# A nanobody against a restriction endonuclease fold toxin 5 domain

Target, a restriction endonuclease fold toxin 5 domain-containing protein from Morganellaceae: MDTNFDGWKPAQCLFLEAKAKYDQFFKDGEPNDFYKNIKLKGKRSGYDSMINQARRQNLVCETLDNIPKSHWHFLEPISYEYFLTAFSMFPNITVFNTKL

Starting nanobody: QVQLVESGGGLVQAGGSLRLSCAASGSIPSDAVGGWYRQAPGKERELVAAITDGGDTYYADSVKGRFTISRDNAKNTVYLQMNSLKPEDTAVYYCNFWYEERIGGIDAIINYWGKGTPVTVSS

Modelled complex:
Amino acid sequence: MDTNFDGWKPAQCLFLEAKAKYDQFFKDGEPNDFYKNIKLKGKRSGYDSMINQARRQNLVCETLDNIPKSHWHFLEPISYEYFLTAFSMFPNITVFNTKL
Amino acid sequence: QVQLVESGGGLVQAGGSLRLSCAASGSIPSDAVGGWYRQAPGKERELVAAITDGGDTYYADSVKGRFTISRDNAKNTVYLQMNSLKPEDTAVYYCNFWYEERIGGIDAIINYWGKGTPVTVSS
């Protein structure tokens, strides 16, 4: 598993994301209809943009043999708990609840 | 510093109409989302309507078909036309602009809130 380097941990952080004040987009622990469905800047909803950002970062890590990782820090607890679960399909993403 | 000034609230009989206005007195990003929230006594603040810079709108189910949000981007002003008002629409109405900004590597939602304008709908 770790045969590449004696005494080394192979984890590297390629992406560091911090997300502040996102709990306002949740109702009863779920994305509200606005965040999930209303397109911003004529493109994606805020929710779809968040998922797409994670998906793209995970894909970059996959093309680099899953060695680099992406660390996501949500500053508020509701968005943290939601995206911890929602990003579980992205093996190169780790989600943290980081308080200021 | 940005200040939001609401106007147009007041006392109205059920079935009547009011038009709320909210003007920003400062620099707000052109892609900011405008919105109206309301808070009735003893209740949590709730999102009533929102409008994007491109004109896409959202309405809470309780106001669909009765309320219309609009904006004038040149004036940084958002409007809420409230028709067929009901006593349960009684609340303080707050305007809001928000946008996402990347500050020192942090994606943060920046909110500007108005001071609120009271609306009372009598039966």
């Amino acid at each position: 598993m770790d045969t590449n380097f004696d005494g080394w941990k192979p984890a590297q952080c390629l992406f560091l994301e911090a997300k502040a004040k996102y709990d306002q987009f949740f109702k009863d622990g779920e994305p509200n209809d606005f965040y999930k469905n209303i397109k911003l800047k004529g493109k994606r909803s805020g929710y779809d943009s968040m998922i797409n950002q994670a998906r793209r970062q995970n894909l970059v890590c996959e093309t680099l043999d899953n060695i680099p990782k992406s660390h996501w820090h949500f500053l508020e607890p509701i968005s943290y708990e939601y995206f911890l679960t929602a990003f579980s399909m992205f093996p190169n993403i780790t989600v943290f609840n980081t308080k200021l | 510093q940005v200040q939001l000034v609401e106007s147009g609230g007041g006392l109205v009989q059920a079935g009547g109409s009011l038009r709320l206005s909210c003007a920003a007195s400062g620099s707000i990003p052109s892609d900011a989302v405008g919105g109206w929230y309301r808070q009735a006594p003893g209740k949590e603040r709730e999102l009533v309507a929102a409008i994007t810079d491109g004109g896409d709108t959202y309405y809470a189910d309780s106001v669909k078909g009765r309320f219309t949000i609009s904006r004038d981007n040149a004036k940084n002003t958002v409007y809420l036309q409230m028709n067929s008002l009901k006593p349960e629409d009684t609340a303080v109405y707050y305007c809001n602009f928000w946008y996402e900004e990347r500050i020192g590597g942090i994606d943060a939602i920046i909110n500007y809130w108005g001071k609120g304008t009271p609306v009372t709908v009598s039966s």

The site spans a target strand (Glu17 to Ala20), helical residues including Tyr22, Phe25 and Phe34, and a loop (Ile38 to Gly42). The nanobody lays CDR3 along the strand and surrounds Phe34 with residues from all three CDRs and the framework. Numbering is sequential along each chain.

Every structure and binding effect here is computed, not measured. Each mutant is built on and compared with the current lead, initially the starting nanobody.

## Aspartate 56 to tryptophan, arginine 102 to tyrosine

These swaps are predicted to be very harmful. Binder Asp56 (CDR2) only grazes target Ile38 and Lys39, while binder Arg102 (CDR3) forms a salt bridge with target Glu17. Tyrosine cannot supply that charge, but the mutant cannot be placed reliably and either swap could be responsible.

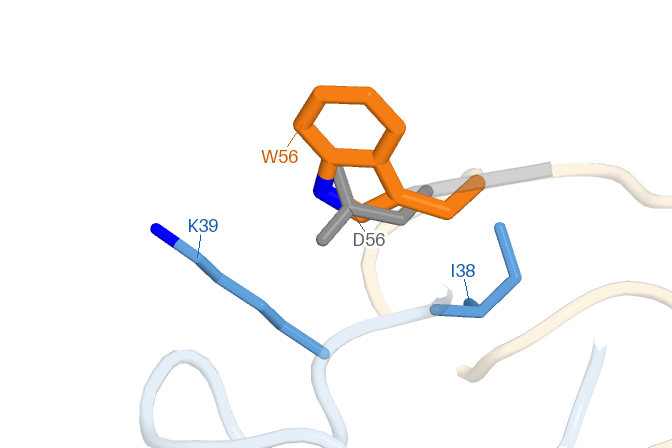
Aspartate 56 to tryptophan near target Ile38 and Lys39, with the old side chain gray, the new orange and the target blue. Throughout, dashed lines are the polar contacts of just the one model drawn; the text counts only contacts that most of the models share.

## Arginine 102 to glutamate

This charge reversal is predicted to be harmful. Its binding geometry is uncertain, but an acid replacing the partner of target Glu17 plausibly turns attraction into repulsion.

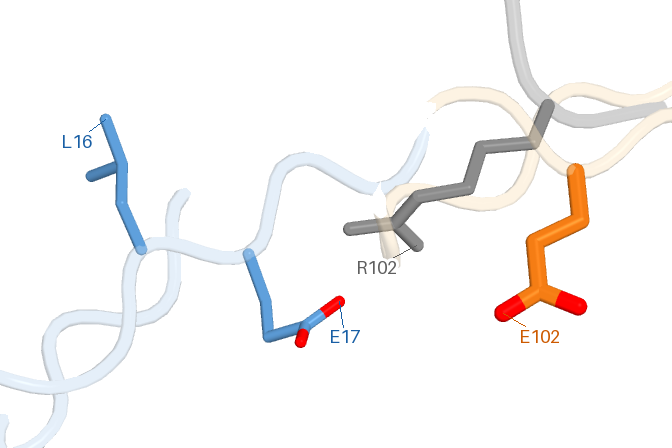
Arginine 102 to glutamate, overlaid on the earlier pose near target Leu16 and Glu17.

## Arginine 102 to lysine, isoleucine 109 to glutamine

The prediction for this pair is very harmful. Lysine keeps the charge, while glutamine puts a polar group where CDR3's Ile109 rests against target Lys21, Tyr22, Gln24 and Phe25. That may suit the aromatic patch poorly, though no dependable model emerges and the swaps cannot be separated.

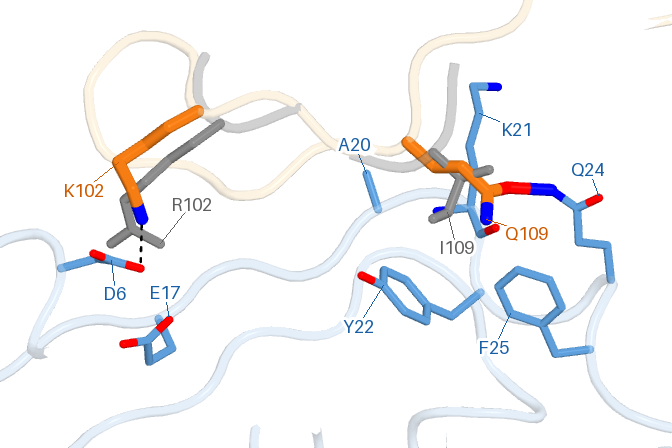
Arginine 102 to lysine and isoleucine 109 to glutamine, with target Glu17, Tyr22 and Phe25.

## Tyrosine 58 to tryptophan

This CDR2 swap is predicted to be harmless, with no clear gain. The larger ring keeps contact with target Asp33 and Ile38, adds a hydrogen bond to Asp33 and leaves Phe34. The starting design remains the lead.

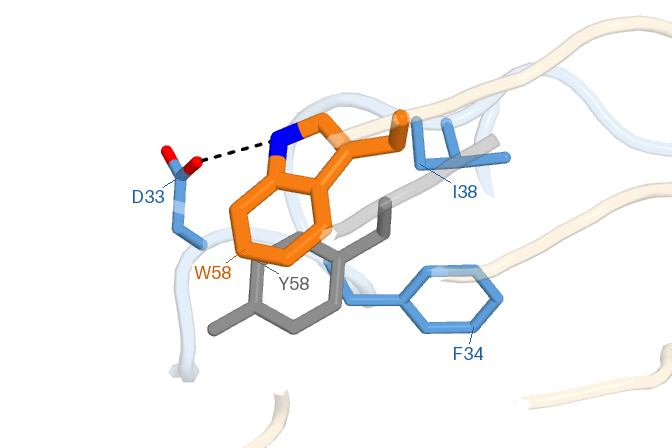
Tyrosine 58 to tryptophan beside target Asp33, Phe34 and Ile38.

## Tryptophan 98 to isoleucine, isoleucine 109 to proline

Together these CDR3 swaps are predicted to be very helpful, and the mutant becomes the current lead. Binder Ile98 meets target Phe25 and Phe34, as tryptophan did. Proline keeps isoleucine's side-chain contacts but, lacking an amide hydrogen, gives up the backbone hydrogen bond to target Ala20.

Binder Ala50 and Tyr58 leave target Phe34 and gain Ile38 and Asn37 respectively, binder Leu47 reaches target Asp33, and the Arg102 salt bridge disappears. A smaller residue at 98 and a stiffer loop may let the surfaces settle better, though neither swap is tested alone.

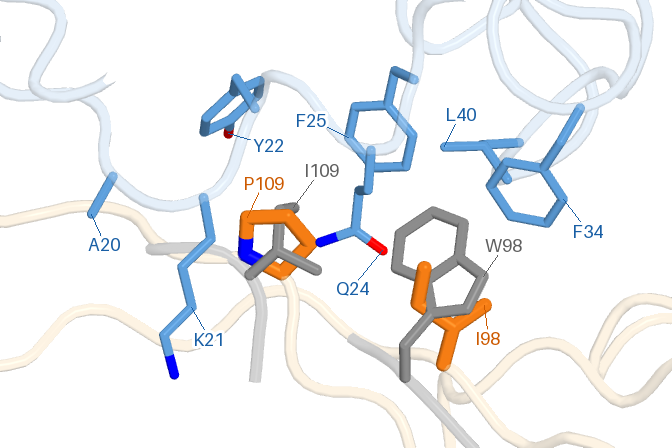
Tryptophan 98 to isoleucine and isoleucine 109 to proline, with target Tyr22, Phe25 and Phe34.

## Proline 109 to phenylalanine

Phenylalanine here is predicted to be very harmful. It keeps target Tyr22 and Phe25, reaches Leu40 and makes a backbone hydrogen bond to Gln24, but loses proline's snug contact with Lys21 and Gln24. The bulky, rigid ring probably fits this spot poorly.

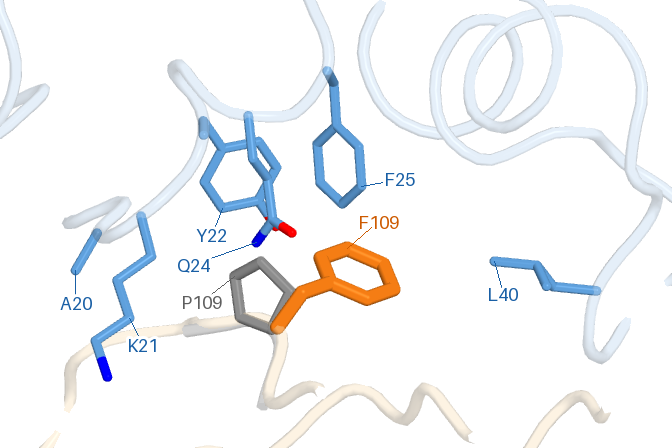
Proline 109 to phenylalanine among target Lys21, Tyr22, Phe25 and Leu40.

## Tyrosine 58 to leucine, isoleucine 98 to tyrosine

This mutant's swaps are predicted to be harmful. Leucine loses the hydrogen bond that binder Tyr58 now makes to target Asp33, along with its contact with Asn37. Binder Tyr98 still meets target Phe25 and Phe34. Shorter reach at 58 or renewed bulk at 98 could be the cause.

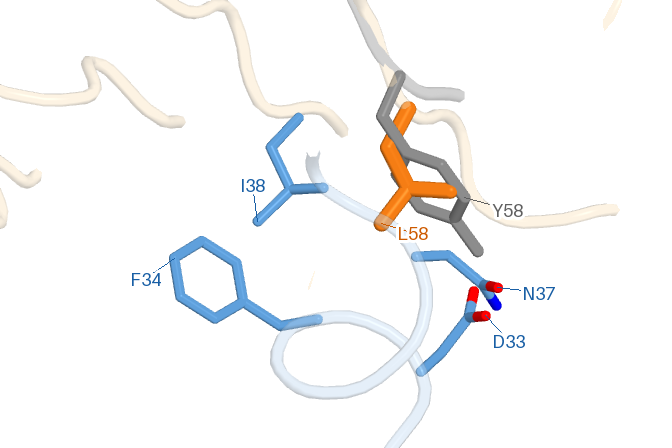
Tyrosine 58 to leucine near target Asp33, Asn37 and Ile38.

## Arginine 102 to lysine, proline 109 to leucine

A very harmful effect is predicted, and the mutant finds no trustworthy placement. Binder Arg102 has no steady partner in the current lead, which casts suspicion on replacing proline beside target Tyr22 and Phe25. However, lysine 102 also appears in an earlier harmful pair, so the cause stays open.

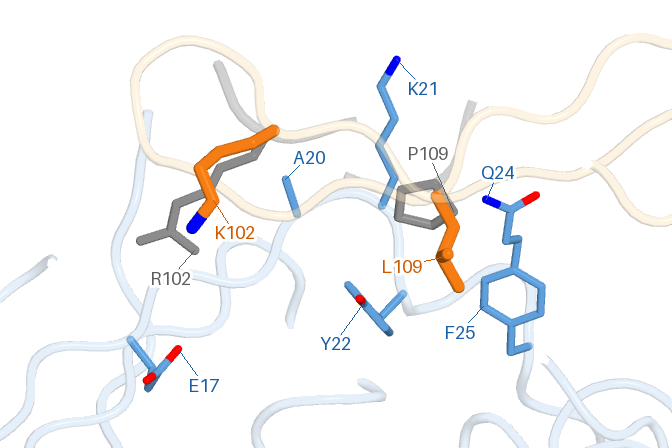
Arginine 102 to lysine and proline 109 to leucine, with target Glu17, Tyr22 and Phe25.

## Alanine 50 to glutamine, isoleucine 98 to leucine

The combination is predicted to be harmful. Leucine retains target Phe25 and Phe34, while CDR2's new Gln50 touches Phe34 instead of Ile38. Binder Leu47 loses target Asp33 and Phe34, and binder Tyr58 loses Asn37, suggesting that glutamine's length or leucine's shape displaces the neighbors.

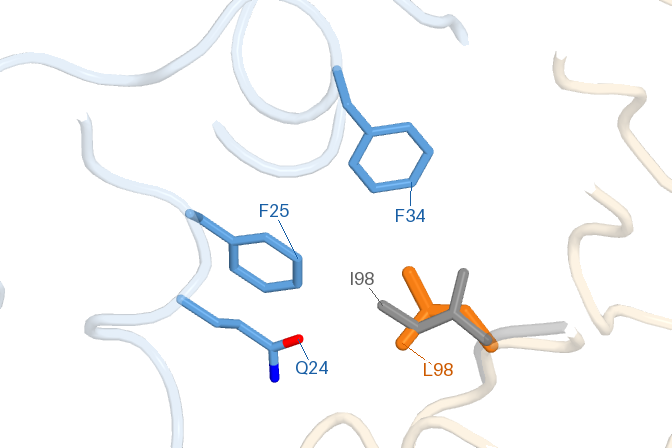
Isoleucine 98 to leucine beside target Gln24, Phe25 and Phe34.

## Valine 33 to isoleucine, threonine 52 to isoleucine

These swaps are predicted to be harmless but are not kept. Binder Ile33 (CDR1) retains target Phe34, and both it and Ile52 (CDR2) lean on target Leu40. The added hydrophobic contact brings no net gain. Meanwhile, a salt bridge between binder Asp31 and target Lys41 gives way to one between binder Glu44 and target Lys27.

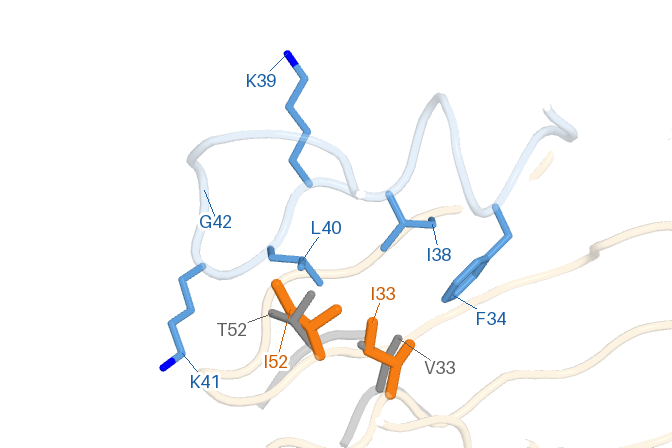
Valine 33 and threonine 52, each to isoleucine, near target Phe34 and Leu40.

## Valine 33 to threonine, aspartate 107 to threonine

Predicted to be harmless, this pair leaves the lead unchanged. Binder Thr33, shaped like valine, still touches target Phe34. In CDR3, Thr107 keeps the backbone hydrogen bonds to target Ala18 and Ala20. It loses aspartate's salt bridge to target Lys19 but also its like-charge encounter with Glu17, changes that may cancel.

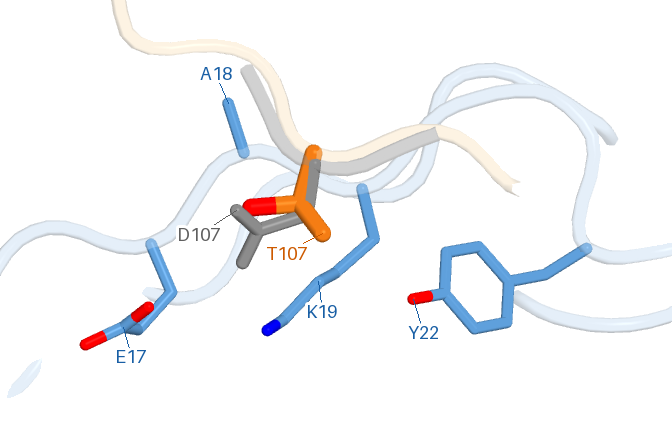
Aspartate 107 to threonine beside target Glu17, Ala18 and Lys19.

## Isoleucine 106 to threonine, aspartate 107 to serine

These CDR3 swaps are predicted to be harmless, and the lead stands. Binder Thr106 stays against target Ala18. Serine gives up target Lys19, touches Tyr22 and preserves the backbone pairing, which seems to matter more here than the side chains.

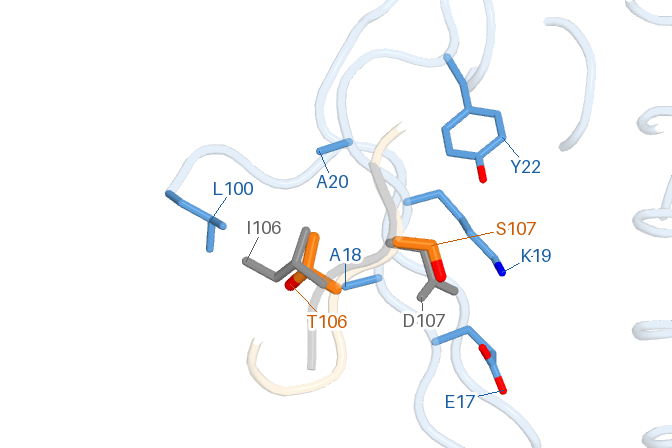
Isoleucine 106 to threonine and aspartate 107 to serine along target Glu17 to Ala20.

## Tyrosine 58 to tryptophan, with Ile98 and Pro109

In this background the swap is predicted to be helpful, and it joins the current lead. Tryptophan covers target Asp33, Asn37 and Ile38 as tyrosine does, without the hydrogen bond to Asp33. The contacts alone do not explain the gain, though a broader ring may cover the shifted interface better.

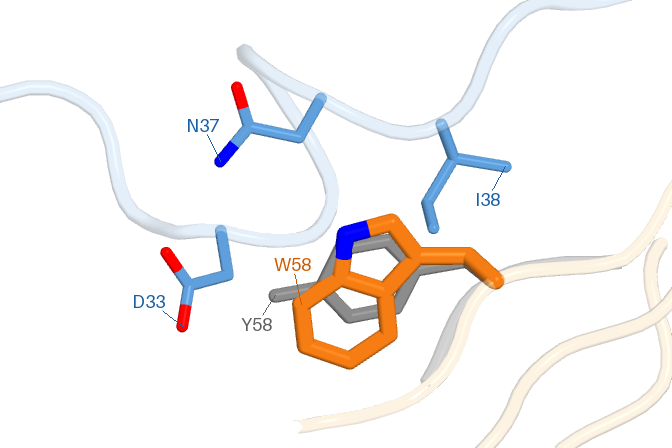
Tyrosine 58 to tryptophan against target Asp33, Asn37 and Ile38.

## Aspartate 107 to asparagine, proline 109 to methionine

The pair is predicted to be harmless and is not adopted. Asparagine keeps the backbone pairing without the charge. Flexible methionine lies against target Lys21, Tyr22 and Phe25 and makes backbone hydrogen bonds to Ala20 and Gln24. These may offset the lost hydrogen bond between binder Glu100 and target Tyr22.

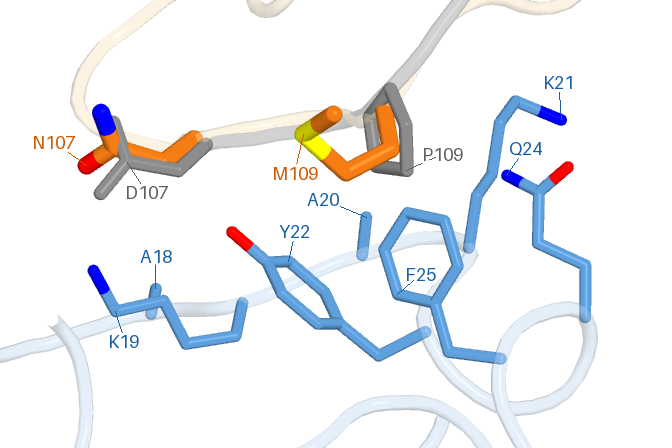
Aspartate 107 to asparagine and proline 109 to methionine, with target Lys19, Tyr22 and Phe25.

## Threonine 52 to asparagine, alanine 108 to valine

Both swaps together are predicted to be helpful and pass into the current lead. Where threonine only brushes the target loop, binder Asn52 hydrogen-bonds to the backbone of Lys39. In CDR3, Val108 rests on target Lys21, whereas alanine touches Ala20. Either the polar anchor or the larger nonpolar group could carry the gain.

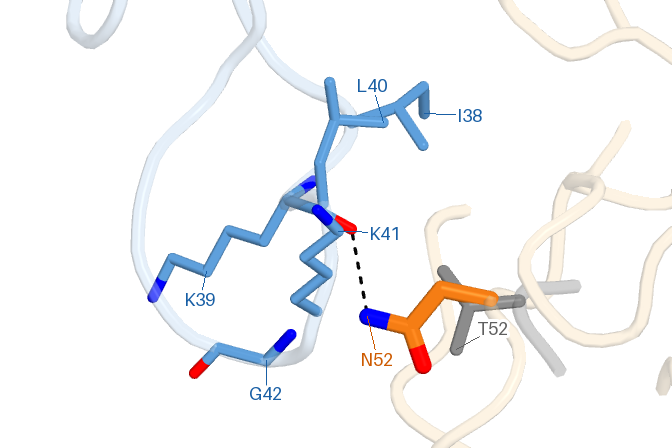
Threonine 52 to asparagine beside the target loop from Ile38 to Gly42.

## Aspartate 53 to valine, aspartate 56 to serine

Removing these CDR2 charges is predicted to be harmless, and the lead is unchanged. Old and new side chains alike only skim the target loop around Lys39 to Gly42. Binder Asn52 gains a hydrogen bond to the backbone of target Leu40, without evident benefit.

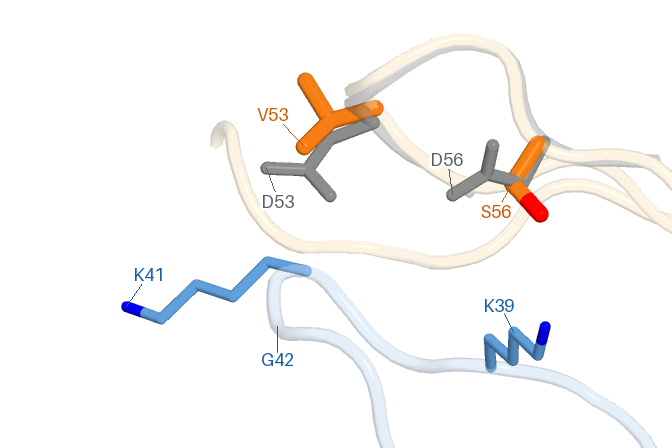
Aspartate 53 to valine and aspartate 56 to serine near target Lys39, Lys41 and Gly42.

## What this target wants

The best design carries Asn52, Trp58, Ile98, Val108 and Pro109. Its modelled interface is confident, and it is predicted to bind far better than the start.

Final nanobody: QVQLVESGGGLVQAGGSLRLSCAASGSIPSDAVGGWYRQAPGKERELVAAINDGGDTWYADSVKGRFTISRDNAKNTVYLQMNSLKPEDTAVYYCNFIYEERIGGIDVPINYWGKGTPVTVSS

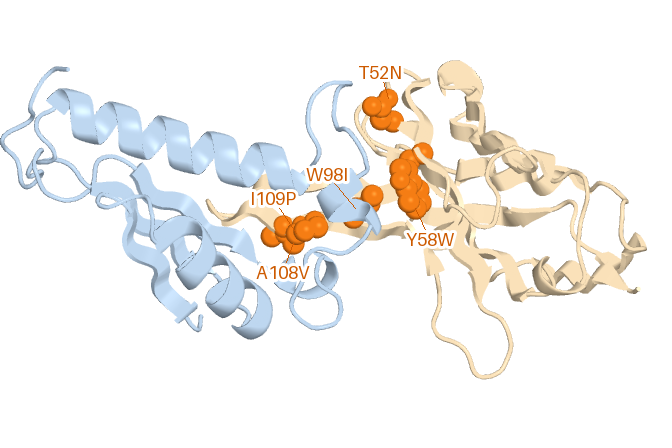
The final complex, target pale blue and binder pale orange, with side chains changed from the start as orange spheres.

The predictions favor compact nonpolar side chains against target Tyr22, Phe25 and Phe34: isoleucine at binder position 98 paired with proline at 109, where methionine also appears tolerated. In that setting they favor tryptophan at 58, across target Asp33, Asn37 and Ile38. Asparagine at 52, bonding to the target loop's backbone, is favored together with valine at 108, against target Lys21.

Binder position 107 keeps its backbone pairing with target Ala18 and Ala20 and accepts several small polar side chains. Positions 33, 53, 56 and 106 also allow some variation.

The predictions argue against phenylalanine at 109 and, in the starting design, glutamate at 102 near target Glu17. Enlarging Ala50, shrinking residue 58, replacing Ile98 with leucine or tyrosine, and placing lysine at 102 also warrant caution, although each appears only within harmful pairs.